The target here is a bacterial glycosyltransferase 2-like domain-containing protein, possibly just one domain of it; proteins of this family typically transfer sugars from activated donors. The binder is a 119-residue nanobody, changed a little at a time, with each trial compared against the best design so far, the baseline. Every structure and every verdict on binding below is computed, read from how a structure prediction model rates the interface, and nothing has been measured. Residues are numbered sequentially along each chain, not by an antibody scheme.

Target: MRPFTLFLPVYNEEDILEQKVGDLLVYLSSLETLFEIIIVSNGSTDDTVLLGEKIARRHSQVKFFQLPQRGVGRAFKKGFSESRYDHIIFMDADLSADLSFIEKSNQLLEKNVLVLGAKIKGLQNRGIIRKLGSAVFYFSVLALMGLKYVDYAPGAKAYRRDFLRRHSEYIDDFTSFVLNLTFIAAMKKDQIIEIPIACNDRRPSRFNLFHEALSKYNGLLGLKFRQIFGKL

Starting binder: QVKLEESGGGLVQAGRSLRLSCAASEHTFSSYGLGWFRQAPGKERESVAVIFRSDGSTSYADSVKGRFTISRDNAKKTLYLQMNSLKPEDTAVYYCAAARPGSKGVDSWGQGTQVTVSS

In the starting model, the nanobody sits on a helix around the target's G22 to V26 and on the loop and strand that follow, S29 to F35. CDR2 does much of the work. The binder's F52 lies against the target's L25, S29, F35 and Q61, while R53 forms a salt bridge with the target's E32 and hydrogen bonds to S29 and S30. CDR1 adds a backbone hydrogen bond from L34 to the target's S29. CDR3 reaches the target's Y27, D98 and E103, and V106 rests on D23 and V26.

Would you keep the S103->G variant or drop it?

Prediction: Keep it; binding improves. Residue 103 is in CDR3, where the serine's backbone hydrogen bonds to the target's Y27. Glycine makes the same bond, so the listed contact doesn't explain the gain. Perhaps losing the side chain lets the loop settle more easily. S103->G joins the baseline.

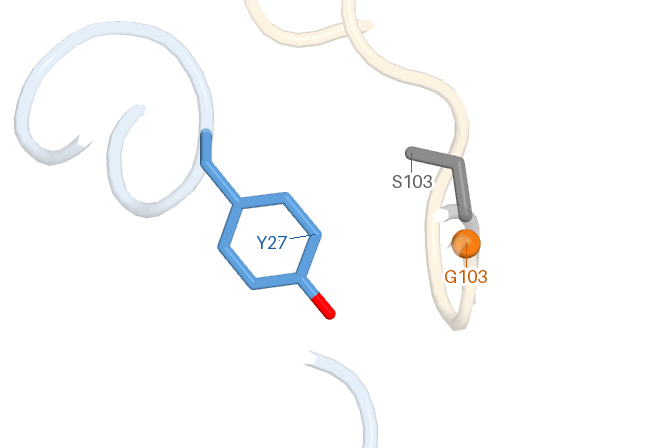
S103->G beside the target's Y27, with the old side chain in gray, the new one in orange and the target in blue. These views use one predicted model apiece and draw its polar contacts as dashes; only those that persist from model to model count as bonds in the text.

I'm planning to introduce G33->S/F52->Y. What happens to binding?

Prediction: Binding decreases, by a large margin. G33, in CDR1, only grazes the target's V26, S29 and S30, while F52 in CDR2 has broad contacts with L25, S29, F35 and Q61. With both substitutions the model finds no placement it trusts, so there are no new contacts to compare. Serine adds bulk at 33 and tyrosine adds a hydroxyl at 52, but this pair can't say which matters. The baseline stays.

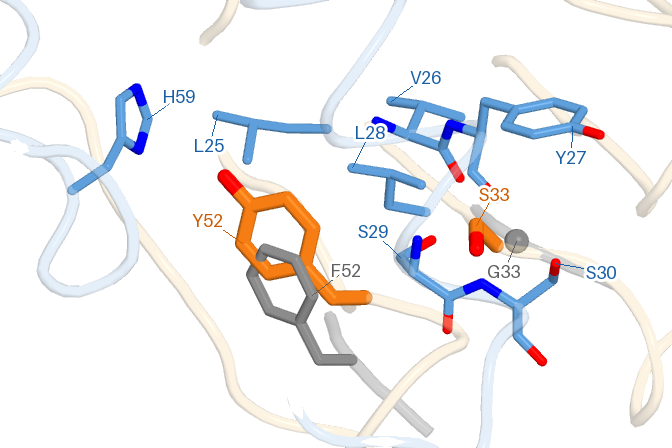
G33->S/F52->Y laid onto the earlier design's pose, near the target's L25 to S30 and H59.

Say what G33->F does to the interaction with the target.

Prediction: It loosens the interaction severely. This time position 33 changes alone, from a glycine lightly touching the target's V26, S29 and S30 to a large aromatic ring. The model again fails to commit to a pose. The likely reason is size: there seems to be little room for a side chain here. The baseline keeps G33.

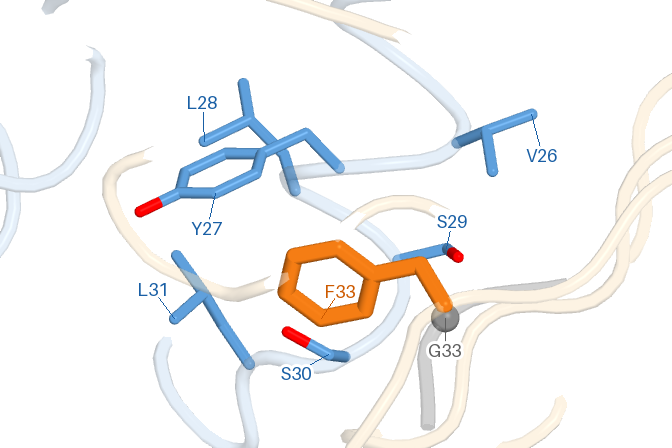
G33->F laid onto the earlier design's pose, near the target's V26 to L31.

Does the S54->R variant outperform the running best at binding?

Prediction: Yes, it outperforms, and by a wide margin. S54, in CDR2, has a backbone-to-backbone hydrogen bond with the target's L31 and contacts E32. Arginine gives up that bond but lies along the target's E32, T33 and L34, while neighbouring F52 loses its touch on L25. A long, positively charged side chain plausibly suits the acidic E32 better than a short serine does. R54 is carried forward.

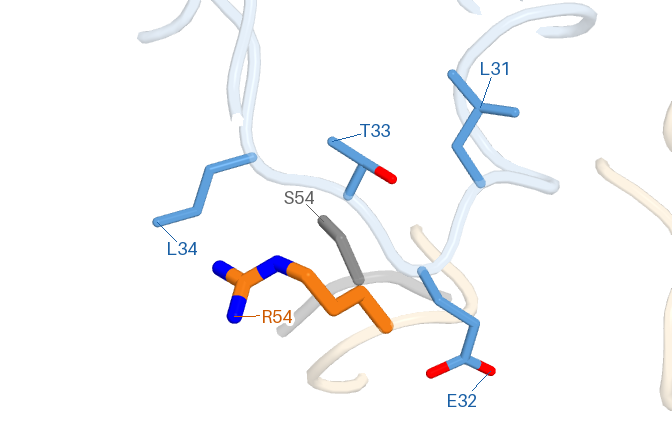
S54->R beside the target's loop residues L31, E32, T33 and L34.

Classify the effect of F52->S on interface affinity: enhancing, neutral, or detrimental?

Prediction: Detrimental, strongly so. In the baseline, the binder's F52 packs against the target's S29, F35 and Q61. With serine there, no reliable pose emerges. A small polar side chain can't replace the hydrophobic surface of phenylalanine, which probably accounts for the loss. F52 stays.

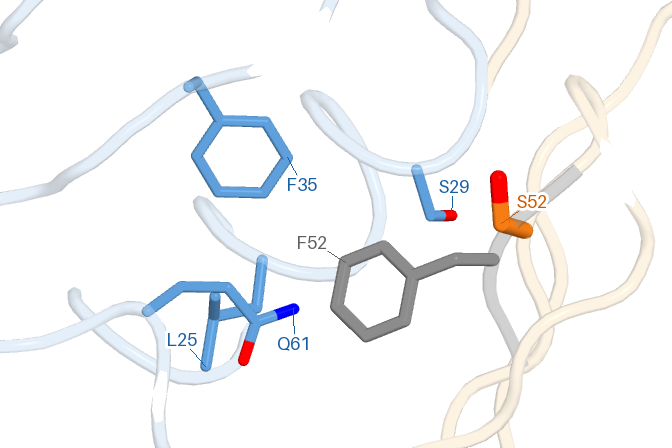
F52->S with the target's L25, S29, F35 and Q61.

Would G103->W/G105->Y likely compromise the hold of the binder on the target?

Prediction: Yes, likely compromising it badly. Both positions are in CDR3. W103 keeps the backbone hydrogen bond to the target's Y27 but loses another to S100. Y105 makes only slight contact with L99, and the binder's V106 loses the target's V26. Tryptophan's bulk may push the loop out of place, though the pair doesn't isolate either substitution. Neither is kept.

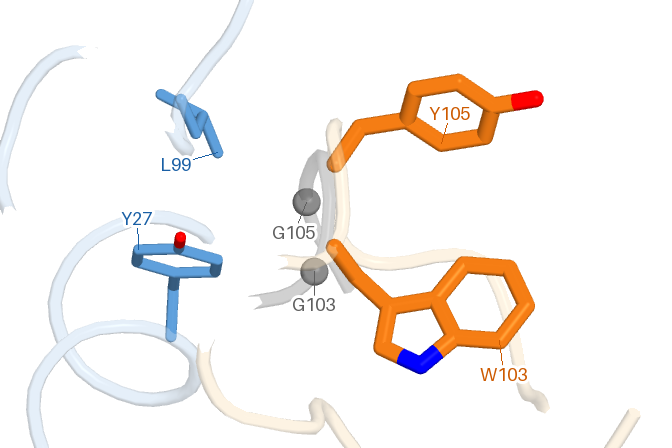
G103->W/G105->Y beside the target's Y27 and L99.

Would you keep the G105->Y/V106->I variant or drop it?

Prediction: Keep it; binding improves. G105 brushes the target's Y27 and L99, whereas Y105 hydrogen bonds to D23 and packs against D23, L95 and L99. I106 holds the same ground as V106, on D23 and V26. The tyrosine's ring and hydroxyl offer a plausible reason for the gain, but the two changes arrive together, so the credit is shared. Both enter the baseline.

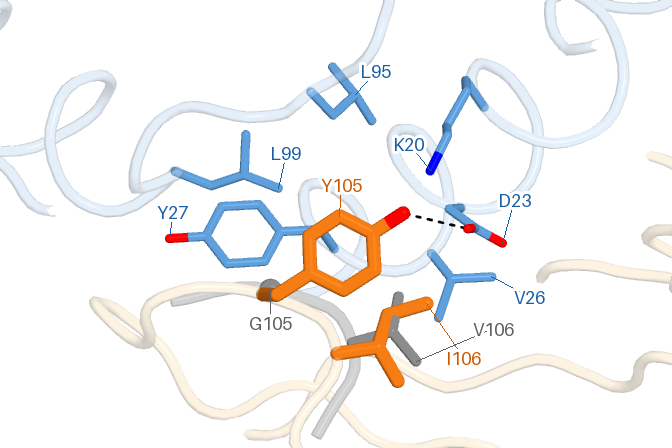
G105->Y/V106->I with the target's K20, D23, V26, Y27, L95 and L99.

I'm planning to introduce V50->L. What happens to binding?

Prediction: Binding decreases. V50, in CDR2, packs against the target's V26; leucine reaches both L25 and V26. More hydrophobic contact would normally look helpful, and other small contacts appear too, so the contacts don't explain the loss. One possible cost is the binder's E46 now lying close to the target's E18, a like charge. V50 remains.

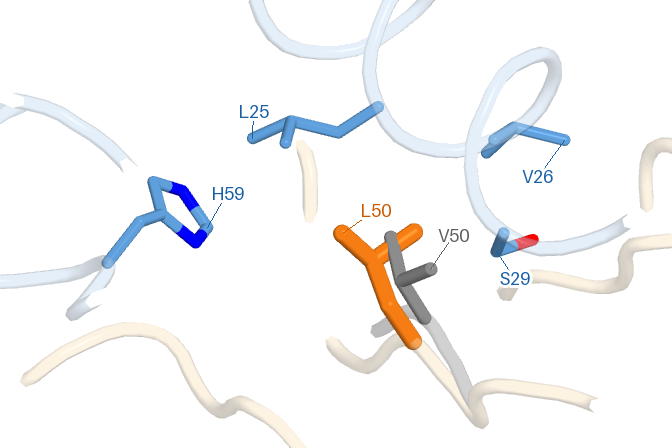
V50->L near the target's L25, V26, S29 and H59.

Say what S59->L does to the interaction with the target.

Prediction: It loosens the interaction. S59, at the far end of CDR2, hydrogen bonds to the target's H59 and packs against it. Leucine still packs there and adds L25, but it can't make the hydrogen bond. Losing that polar link probably costs more than the extra greasy contact returns. The baseline keeps S59.

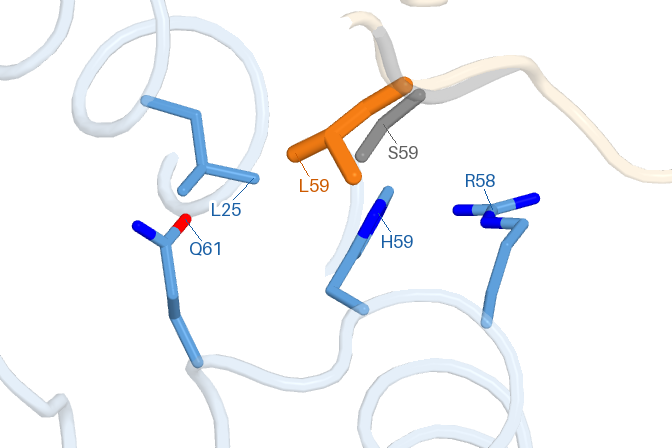
S59->L beside the target's L25, R58, H59 and Q61.

Does the F52->L variant outperform the running best at binding?

Prediction: No, it underperforms by a wide margin. F52 packs against the target's L25, S29, F35 and Q61; leucine keeps only S29 and F35. Over in CDR3, Y105 also loses its contacts with the target's D23 and L95. Leucine is hydrophobic but smaller and not aromatic, so it probably covers too little of this surface. F52 stays.

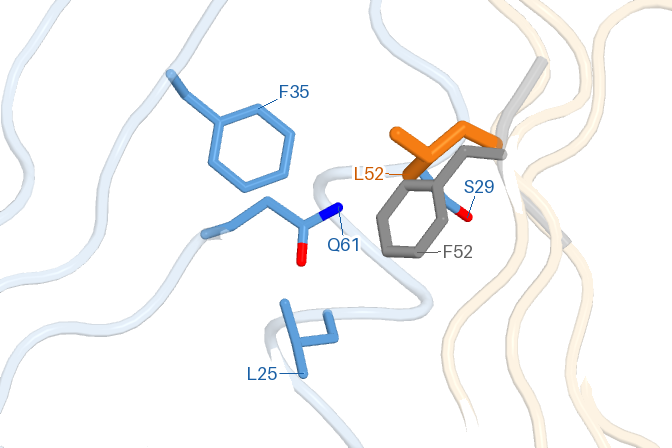
F52->L with the target's L25, S29, F35 and Q61.

Classify the effect of L34->I/G102->I on interface affinity: enhancing, neutral, or detrimental?

Prediction: Detrimental, and heavily. In the baseline, L34 in CDR1 and G102 in CDR3 each offer a backbone hydrogen bond, to the target's S29 and E103 respectively. With both isoleucines the model has no dependable pose, so neither bond can be traced. Added bulk at 102 could disturb the loop, but the pair leaves the cause open. Both substitutions are dropped.

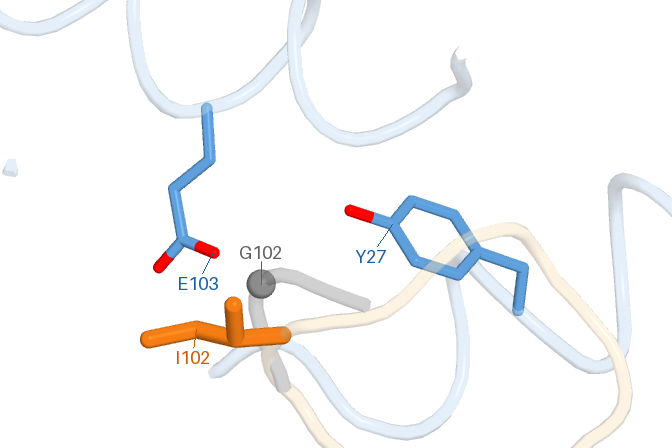
G102->I, one half of the pair, near the target's Y27 and E103.

Would R53->K/A97->S likely compromise the hold of the binder on the target?

Prediction: Yes, likely compromising it. K53 keeps the salt bridge to the target's E32 and the backbone bond with S29, but loses R53's side-chain hydrogen bond to the backbone of S30. Y105 also lets go of D23 and L95. Residue 97, in CDR3, barely meets V26 either way. Lysine has fewer hydrogen-bonding groups than arginine, a likely factor, though A97->S isn't tested separately. The baseline is unchanged.

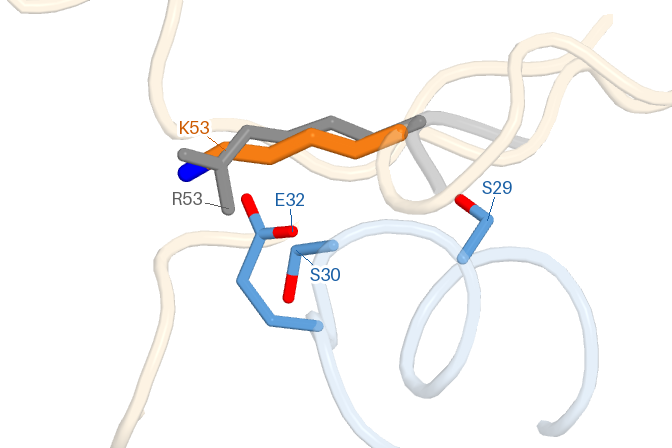
R53->K beside the target's S29, S30 and E32.

Would you keep the G33->S/I51->V variant or drop it?

Prediction: Drop it; binding suffers greatly. G33 and I51 both touch the target only lightly, I51 at S29. Once they change, the model can't place the binder with confidence. Valine is a mild swap for isoleucine, so the side chain added at 33 is the likelier problem, but this pair alone doesn't prove it. Both original residues stay.

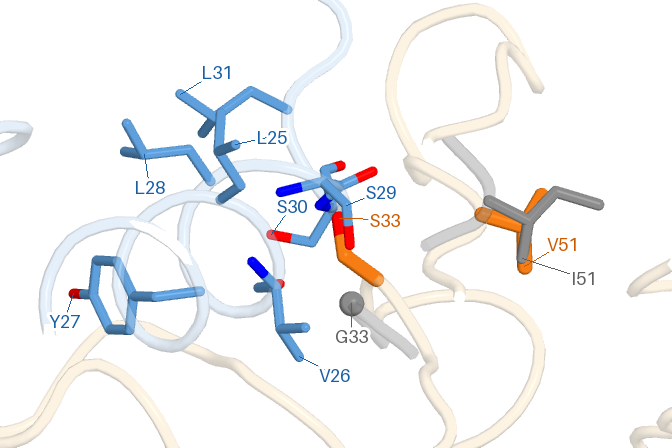
G33->S/I51->V laid onto the earlier design's pose, near the target's L25 to L31.

I'm planning to introduce P101->I. What happens to binding?

Prediction: Binding stays put. P101, in CDR3, skims the target's S30 and E103. Isoleucine packs against M1, Y27, L31 and E103 and gains a backbone hydrogen bond to S30. Meanwhile G102 loses its backbone bond to E103, and I106 loses V26. The gains and losses probably offset each other. With no clear advantage, P101 is retained.

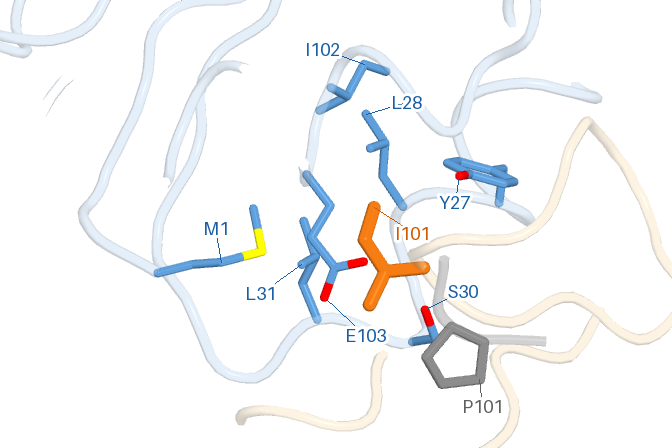
P101->I among the target's M1, Y27, L28, S30, L31, I102 and E103.

Say what G33->M does to the interaction with the target.

Prediction: It loosens the interaction drastically. Methionine is flexible and hydrophobic, yet replacing G33 with it again leaves no trustworthy pose, and the light contacts with the target's V26, S29 and S30 can't be recovered. Size is the probable obstacle once more. G33 stays.

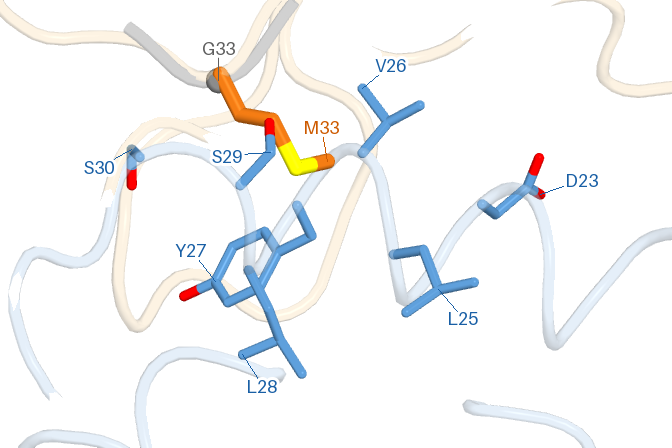
G33->M laid onto the earlier design's pose, near the target's D23 and L25 to S30.

The best design overall therefore carries S54->R, S103->G, G105->Y and V106->I, and is predicted to bind far better than the starting nanobody.

Final binder: QVKLEESGGGLVQAGRSLRLSCAASEHTFSSYGLGWFRQAPGKERESVAVIFRRDGSTSYADSVKGRFTISRDNAKKTLYLQMNSLKPEDTAVYYCAAARPGGKYIDSWGQGTQVTVSS

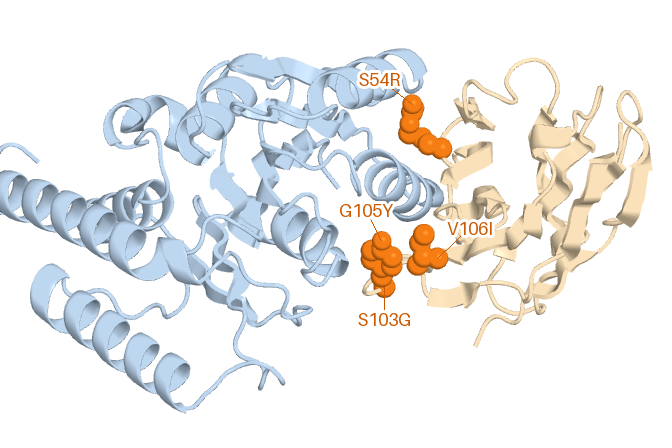
The whole final complex, with the target in pale blue, the binder in pale orange and the side chains that differ from the start as orange spheres.

What does this target want from a binder? The predictions favor a CDR2 built around F52, whose broad aromatic face covers the target's L25, S29, F35 and Q61; serine and leucine both fail there, while tyrosine was tried only alongside a change at G33. Beside it, positive charge suits the target's E32. R54 is strongly favored over serine, and R53 looks better than lysine, with some doubt because A97 changed too. Position 59 wants a small polar residue that can hydrogen bond to the target's H59, and position 50 prefers valine to leucine.

In CDR1, leave G33 alone: phenylalanine and methionine each ruin the predicted pose on their own, and serine does no better in two pairs. In CDR3, glycine is favored at 103, and Y105 with I106 makes a good pair against the target's D23, V26, L95 and L99, though their separate shares are unknown. Position 101 tolerates proline or isoleucine. Be wary of bulk at 102 and 103, where the warnings come only from paired changes, and don't assume that extra hydrophobic contact will pay for a lost hydrogen bond.